# Changing a minibinder against a DUF306 domain-containing protein

The target is a DUF306 domain-containing protein from Rhodobacterales.

Target sequence: MKWIFALLLPVAACAGDETLTAYAPTGVTFSLSEIDDAPFNALTTITLEPGGTFNGRAPCNSFSGNITVPYPWFATGRIAATRRACDGLREEQDFFATLSEMTLSEWSGDLLILSNDAGRQMVFTAQE

Starting binder: SEEEERRYQRLLRIVMRLLRALQEAEESGSVPAATIRIIRRILAALLRIVLVRMYYLRRRRRQ

Predicted complex (target, then binder):
Amino acid sequence: MKWIFALLLPVAACAGDETLTAYAPTGVTFSLSEIDDAPFNALTTITLEPGGTFNGRAPCNSFSGNITVPYPWFATGRIAATRRACDGLREEQDFFATLSEMTLSEWSGDLLILSNDAGRQMVFTAQE
Amino acid sequence: SEEEERRYQRLLRIVMRLLRALQEAEESGSVPAATIRIIRRILAALLRIVLVRMYYLRRRRRQ
């Protein structure tokens, strides 16, 4: 019965997204402003999308990935990125390494803040 | 102030302990999923208040 299978599929999909993307603004581009209270000097962005995924621009490359734990926890799965080298590659490596260490997420107004128990923090601000 | 930030740091530790206990309850299956979601939302709201206030206190102190 095609009707019965269609009903079961939507229920399964709805049960899956309790991540940050179910609570924070989606489709909004956030620019990385600070790591650990210091300005981050390379253009880096992240956009949250429905269904627990994200995409963006690191200093040299574009990237995408997913959030694997329920809000307010944060953890990324595997991040797929392009493989271009540029002058900002060290900042890009810092960005990805720091992002992979974040365990908590929150947002308030135009701020998206990621942090962890080691006292590390990333602050993103919404683009105009 | 520095004392106010220390109070929020203590509150943060309490909220984090409760969130970890809730995670353990979820993994054990001993609490209904709907109850887990409700409690998590309450703790997340407290965490948001604490972390945002600590961010602004720290930023003001450094300027």
């Amino acid at each position: 019965m095609k009707w019965i299978f269609a009903l079961l599929l939507p229920v399964a999909a709805c049960a899956g997204d309790e991540t940050l993307t179910a609570y924070a603004p989606t489709g909004v581009t956030f620019s990385l402003s600070e790591i650990d209270d210091a300005p981050f000097n390379a253009l880096t962005t992240i956009t949250l999308e429905p269904g627990g995924t994200f995409n963006g621009r690191a200093p040299c490359n574009s990237f995408s990935g997913n959030i694997t734990v329920p809000y307010p926890w944060f953890a990324t799965g595997r991040i797929a990125a392009t493989r271009r080298a540029c002058d900002g590659l060290r900042e890009e490596q810092d960005f990805f390494a720091t992002l992979s260490e974040m365990t908590l997420s929150e947002w308030s107004g135009d701020l998206l803040i990621l942090s962890n128990d080691a006292g590390r923090q990333m602050v993103f601000t919404a683009q105009e | 102030s520095e004392e106010e930030e220390r109070r929020y740091q203590r509150l943060l530790r309490i909220v984090m302990r409760l969130l970890r206990a809730l995670q353990e309850a979820e993994e054990s299956g001993s609490v209904p999923a709907a109850t887990i979601r409700i409690i998590r939302r309450i703790l997340a709201a407290l965490l948001r208040i604490v972390l945002v206030r600590m961010y602004y206190l720290r930023r003001r102190r450094r300027q």

All structures and binding effects described here are computed, not measured.

1. What does changing Gln23 to Arg, in the binder's first helix, do to binding? Predicted binding is about the same. Gln23 only grazes the target's Trp73, while the longer arginine rests against it. That contact brings no clear benefit, so the starting design remains the incumbent, the best design so far and the basis for the next step.

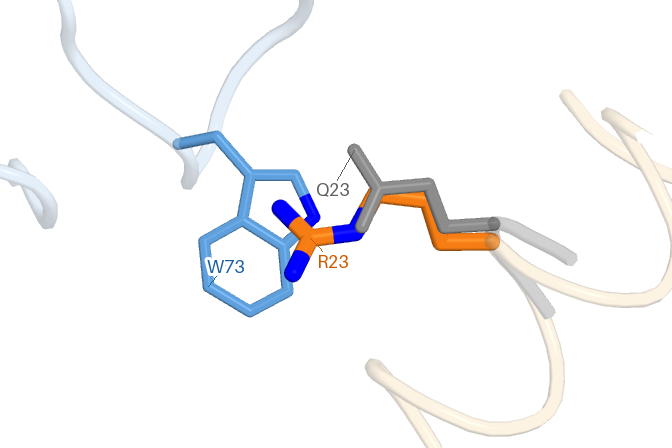
Gln23 to Arg beside the target's Trp73, with the old side chain gray, the new one orange and the target blue. Each close-up shows one of several predicted models, with close polar atoms joined by dashes; the discussion ignores those that don't recur across predictions.

2. Is binding lost when the binder's Val31 changes to Leu? No, it is predicted to be preserved. Neither side chain at this loop position keeps contact with the target. Elsewhere, binder Arg41 settles against target Tyr23, but the incumbent stays.

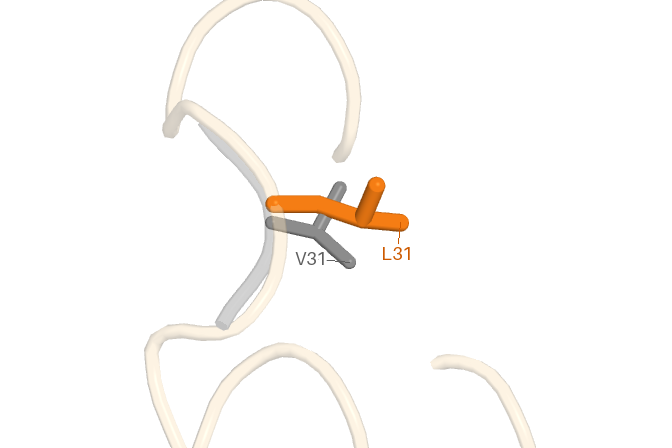
Val31 to Leu, with no target residue near enough to draw.

3. Does Arg48 to Ile, in the second helix, make the binder less effective? Yes, far less effective in the prediction. Arg48 lies against the target's Trp107 and hydrogen-bonds to its backbone, a bond that isoleucine's side chain cannot form. Losing it is a plausible cause, though the variant cannot be placed reliably on the target. Arg48 stays.

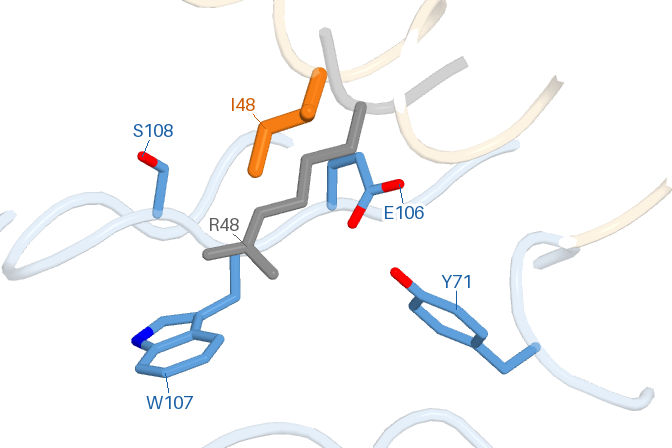
Arg48 to Ile, with target residues Tyr71, Glu106, Trp107 and Ser108.

4. How does Leu47 to Arg, also in the second helix, alter the way the binder recognises the target? Predicted recognition worsens. Leucine sits against the target's Pro72, whereas arginine leaves it for a salt bridge with target Glu106 and a hydrogen bond to the Ser105 backbone. Among other shifts, binder Leu19 loses target Trp73. The new polar bonds apparently do not repay the lost nonpolar packing, and Leu47 is retained.

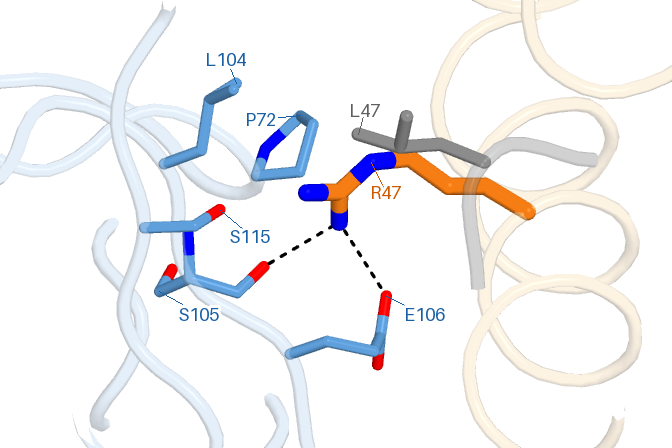
Leu47 to Arg, with target residues including Pro72, Ser105 and Glu106.

5. What do Arg40 to Asp and Arg48 to Met, together in the binder's second helix, do to binding? They greatly impair predicted binding, and no trustworthy complex emerges. Arg40 pairs with the target's Glu18 and touches its Pro70 and Pro72. Aspartate could repel Glu18, while methionine cannot reproduce Arg48's hydrogen bond. Either change or both could be responsible, and neither is kept.

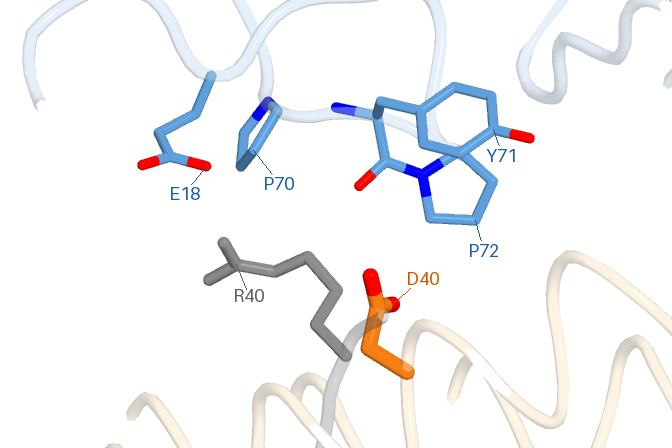
Arg40 to Asp, with target residues Glu18, Pro70, Tyr71 and Pro72.

6. Is binding lost with Val52 to Ile in the binder's second helix? No, predicted binding improves. Valine touches the target's Ser108, and isoleucine, one carbon larger, reaches its Glu106 as well. The fuller packing seems to outweigh the loss of salt bridges from binder Arg37 and Arg40 to target Glu18. Ile52 joins the incumbent.

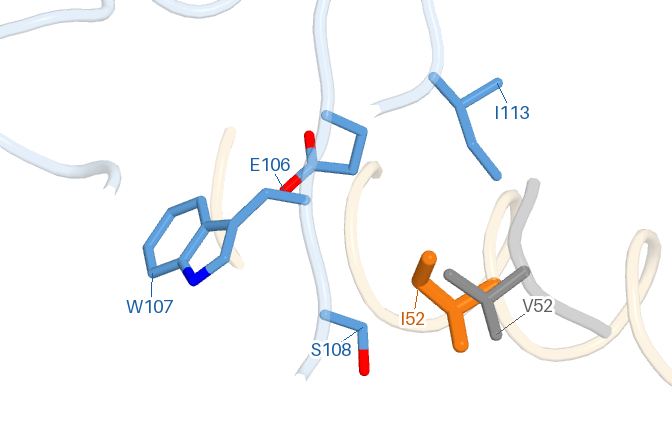
Val52 to Ile, with target residues Glu106, Trp107, Ser108 and Ile113.

7. Does Leu47 to His render the binder less effective? Yes, it is predicted to be much less effective. Histidine meets the target's Leu104 and Glu106 and hydrogen-bonds to the latter, but gives up leucine's contact with target Pro72. As in step 4, leaving that proline appears costly, and the change is dropped.

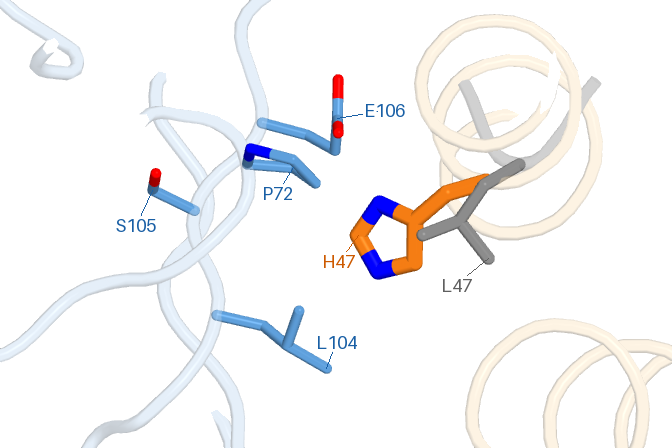
Leu47 to His, with target residues Pro72, Leu104, Ser105 and Glu106.

8. How do Arg48 to Gln and Tyr55 to Gly, both in the binder's second helix, alter recognition? Modelled recognition becomes far worse. Glutamine keeps the hydrogen bond to the target's Trp107 backbone but lacks the salt bridge that Arg48 makes with target Glu106 in the incumbent. Glycine removes the ring that covers the target's Leu111, Ile113 and Val123, and the binder shifts position. Both losses may matter, but their effects cannot be separated, and the incumbent stands.

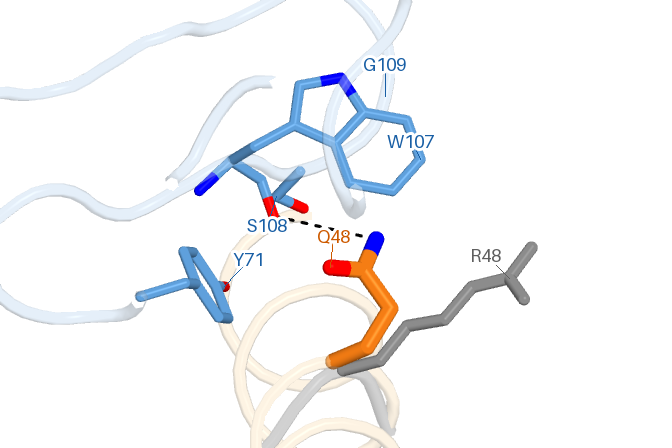
Arg48 to Gln, with the old binder overlaid on the new pose beside target residues Tyr71, Trp107, Ser108 and Gly109.

9. What do Leu22 to Thr and Gln23 to Arg, in the binder's first helix, do to binding? They enhance predicted binding. Position 22 has no lasting target contact before or after, Arg23 leans on the target's Trp73, and binder Arg40 regains its salt bridge with target Glu18. Arg23 alone makes little difference in step 1, so Thr22 or the combination may matter, though the contacts do not show how. Both changes are carried forward.

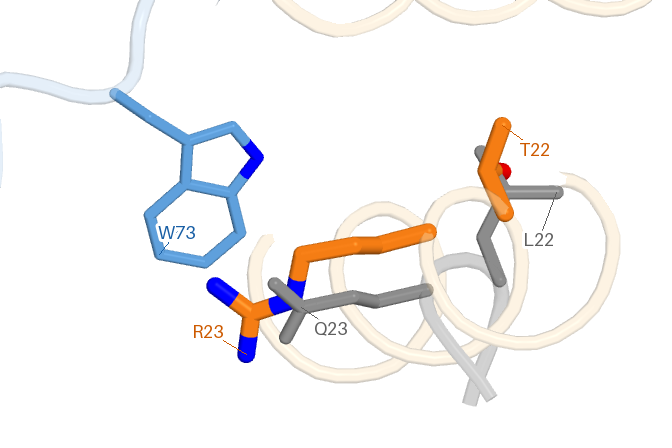
Gln23 to Arg and Leu22 to Thr, with the target's Trp73.

10. Is binding lost when the binder's Arg48 changes to Lys? No, a gain is predicted. Lysine preserves both the packing against the target's Trp107 and the hydrogen bond to its backbone, and also lies along target Glu106. Elsewhere, binder Arg40 meets target Tyr71, and binder Arg58 pairs with target Asp37. A slimmer side chain with the same positive charge may fit better here. Lys48 enters the incumbent.

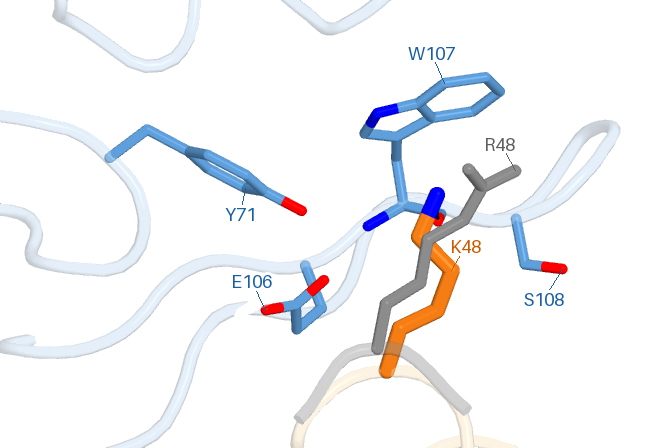
Arg48 to Lys, with target residues Tyr71, Glu106, Trp107 and Ser108.

11. Does Ile39 to Arg, in the second helix, make the binder less effective? Yes, computed binding falls sharply. Neither residue holds a contact with the target, and the only loss is between binder Arg37 and target Glu18, which hardly explains so large a drop. Isoleucine may instead support the binder's own fold, and it stays.

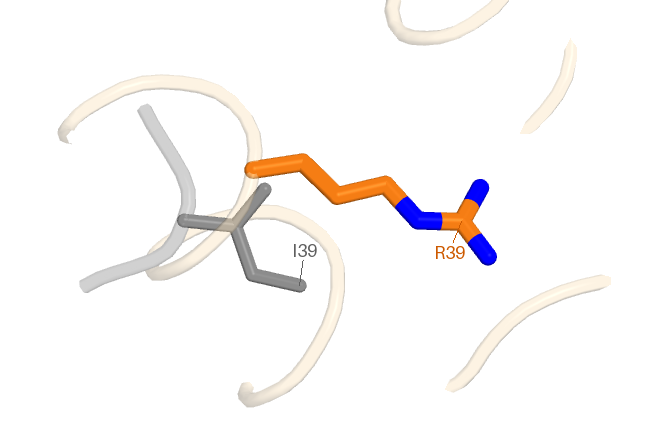
Ile39 to Arg, with no target residue close enough to show.

12. How do Leu47 to His and Arg59 to Leu, in the binder's second helix, alter recognition? Predicted recognition worsens greatly. Leu47 touches the target's Pro72 and Glu106, while histidine hydrogen-bonds to Glu106 and again leaves Pro72. Leu59 gives up arginine's salt bridge with target Glu34. The result echoes step 7, although the lost bridge may contribute, and both changes are discarded.

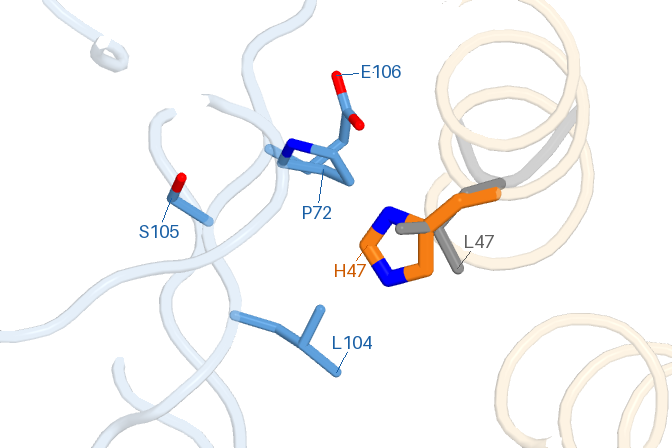
Leu47 to His, beside the target's Pro72, Leu104, Ser105 and Glu106.

13. What do the binder changes Leu47 to His and Leu51 to Val do to binding? Together they enhance predicted binding. This time histidine keeps leucine's contacts with both Pro72 and Glu106 of the target. Val51, one helical turn away, still touches Glu106, and binder Lys48 and Ile52 gain contacts with that same residue. The smaller valine may give histidine room to stay against Pro72, but Val51 is not tested alone. The pair joins the incumbent.

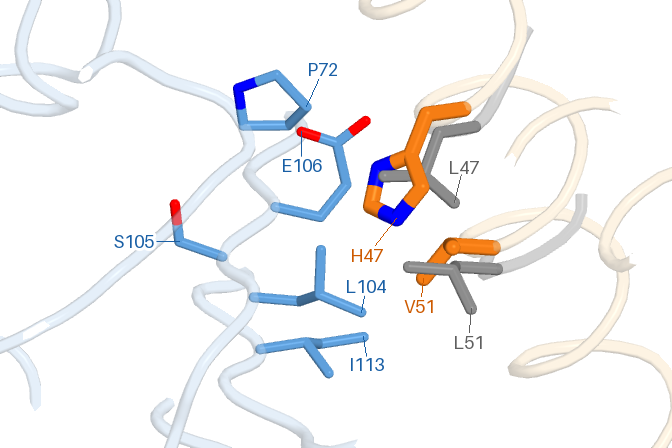
Leu47 to His and Leu51 to Val, with target residues Pro72, Leu104, Ser105, Glu106 and Ile113.

14. Is binding lost with Arg37 to Lys in the binder's second helix? No, it is expected to stay about the same. Both side chains touch the target's Glu18, and lysine adds a salt bridge to it. As step 6 also suggests, bridges to Glu18 seem to count for little. The incumbent keeps Arg37.

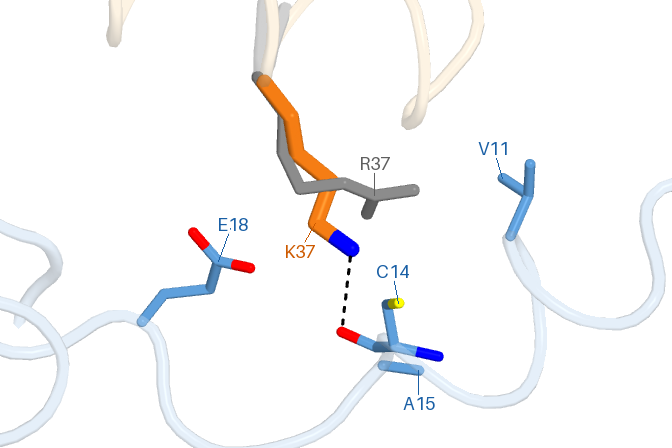
Arg37 to Lys, with target residues Val11, Cys14, Ala15 and Glu18.

15. Does Leu57 to Ile, in the second helix, render the binder less effective? No, it is about equally effective in the prediction. Neither of these similar nonpolar residues engages the target steadily. A new salt bridge between binder Arg41 and target Glu18 brings no evident advantage, so Leu57 remains.

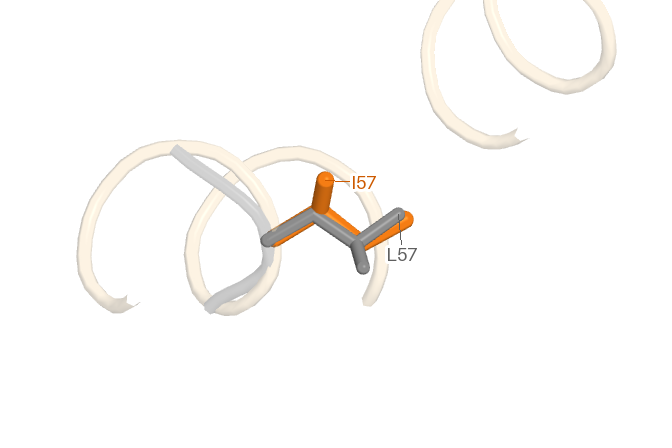
Leu57 to Ile, with no target residue near enough to appear.

16. How does Lys48 to Tyr alter the way the binder recognises the target? Computed recognition is far worse. Lysine forms a salt bridge and a backbone hydrogen bond with the target's Glu106, and also bonds to its Trp107 backbone. Tyrosine touches target Glu106 and Ser108 and hydrogen-bonds to the serine, which apparently cannot replace the lost charge pairing and backbone bonds. Lys48 stays.

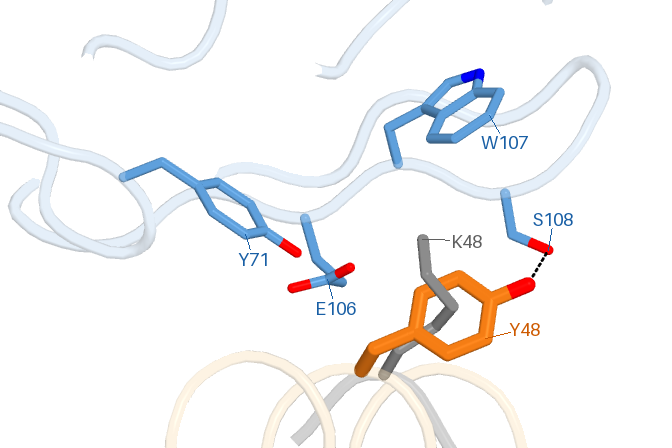
Lys48 to Tyr, with target residues Tyr71, Glu106, Trp107 and Ser108.

The best design overall is the incumbent from step 13, which carries Leu22 to Thr, Gln23 to Arg, Leu47 to His, Arg48 to Lys, Leu51 to Val and Val52 to Ile. It is predicted to bind far better than the starting design, and its interface is modelled with confidence.

Final binder: SEEEERRYQRLLRIVMRLLRATREAEESGSVPAATIRIIRRILAALHKIVVIRMYYLRRRRRQ

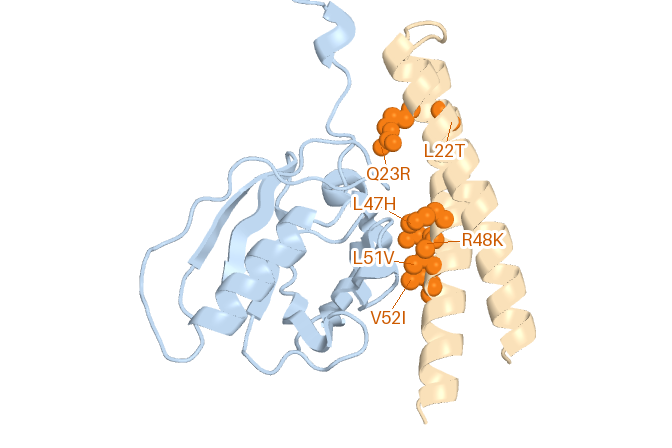
The whole final complex, with the target pale blue, the binder pale orange and the side chains that differ from the start as orange spheres.

The predictions favor a binder whose second helix fits closely against the target's Pro72 and its stretch from Glu106 to Ser108. Binder position 48 does best with a flexible, positively charged hydrogen-bond donor that reaches target Glu106 and the Trp107 backbone, with lysine ahead of arginine. Isoleucine is preferred to valine at position 52. Position 47 appears to need contact with Pro72, supplied by leucine, or by histidine when Val51 accompanies it.

Around this centre, the modelled interface rests largely on packing. The binder's Met16, Leu19, Arg20 and Arg23 gather around target Trp73, its Arg40 and Ala44 meet the target loop from Pro70 to Pro72, and its aromatic Tyr55 and Tyr56 cover the nonpolar patch around target Leu111. Most of these positions are not varied alone, so their individual needs are less certain.

The predictions disfavor isoleucine or tyrosine at binder position 48, trading the Pro72 contact for polar bonds at 47, and arginine in place of Ile39, even though that residue makes no steady target contact. An extra salt bridge to the target's Glu18 offers little predicted gain by itself.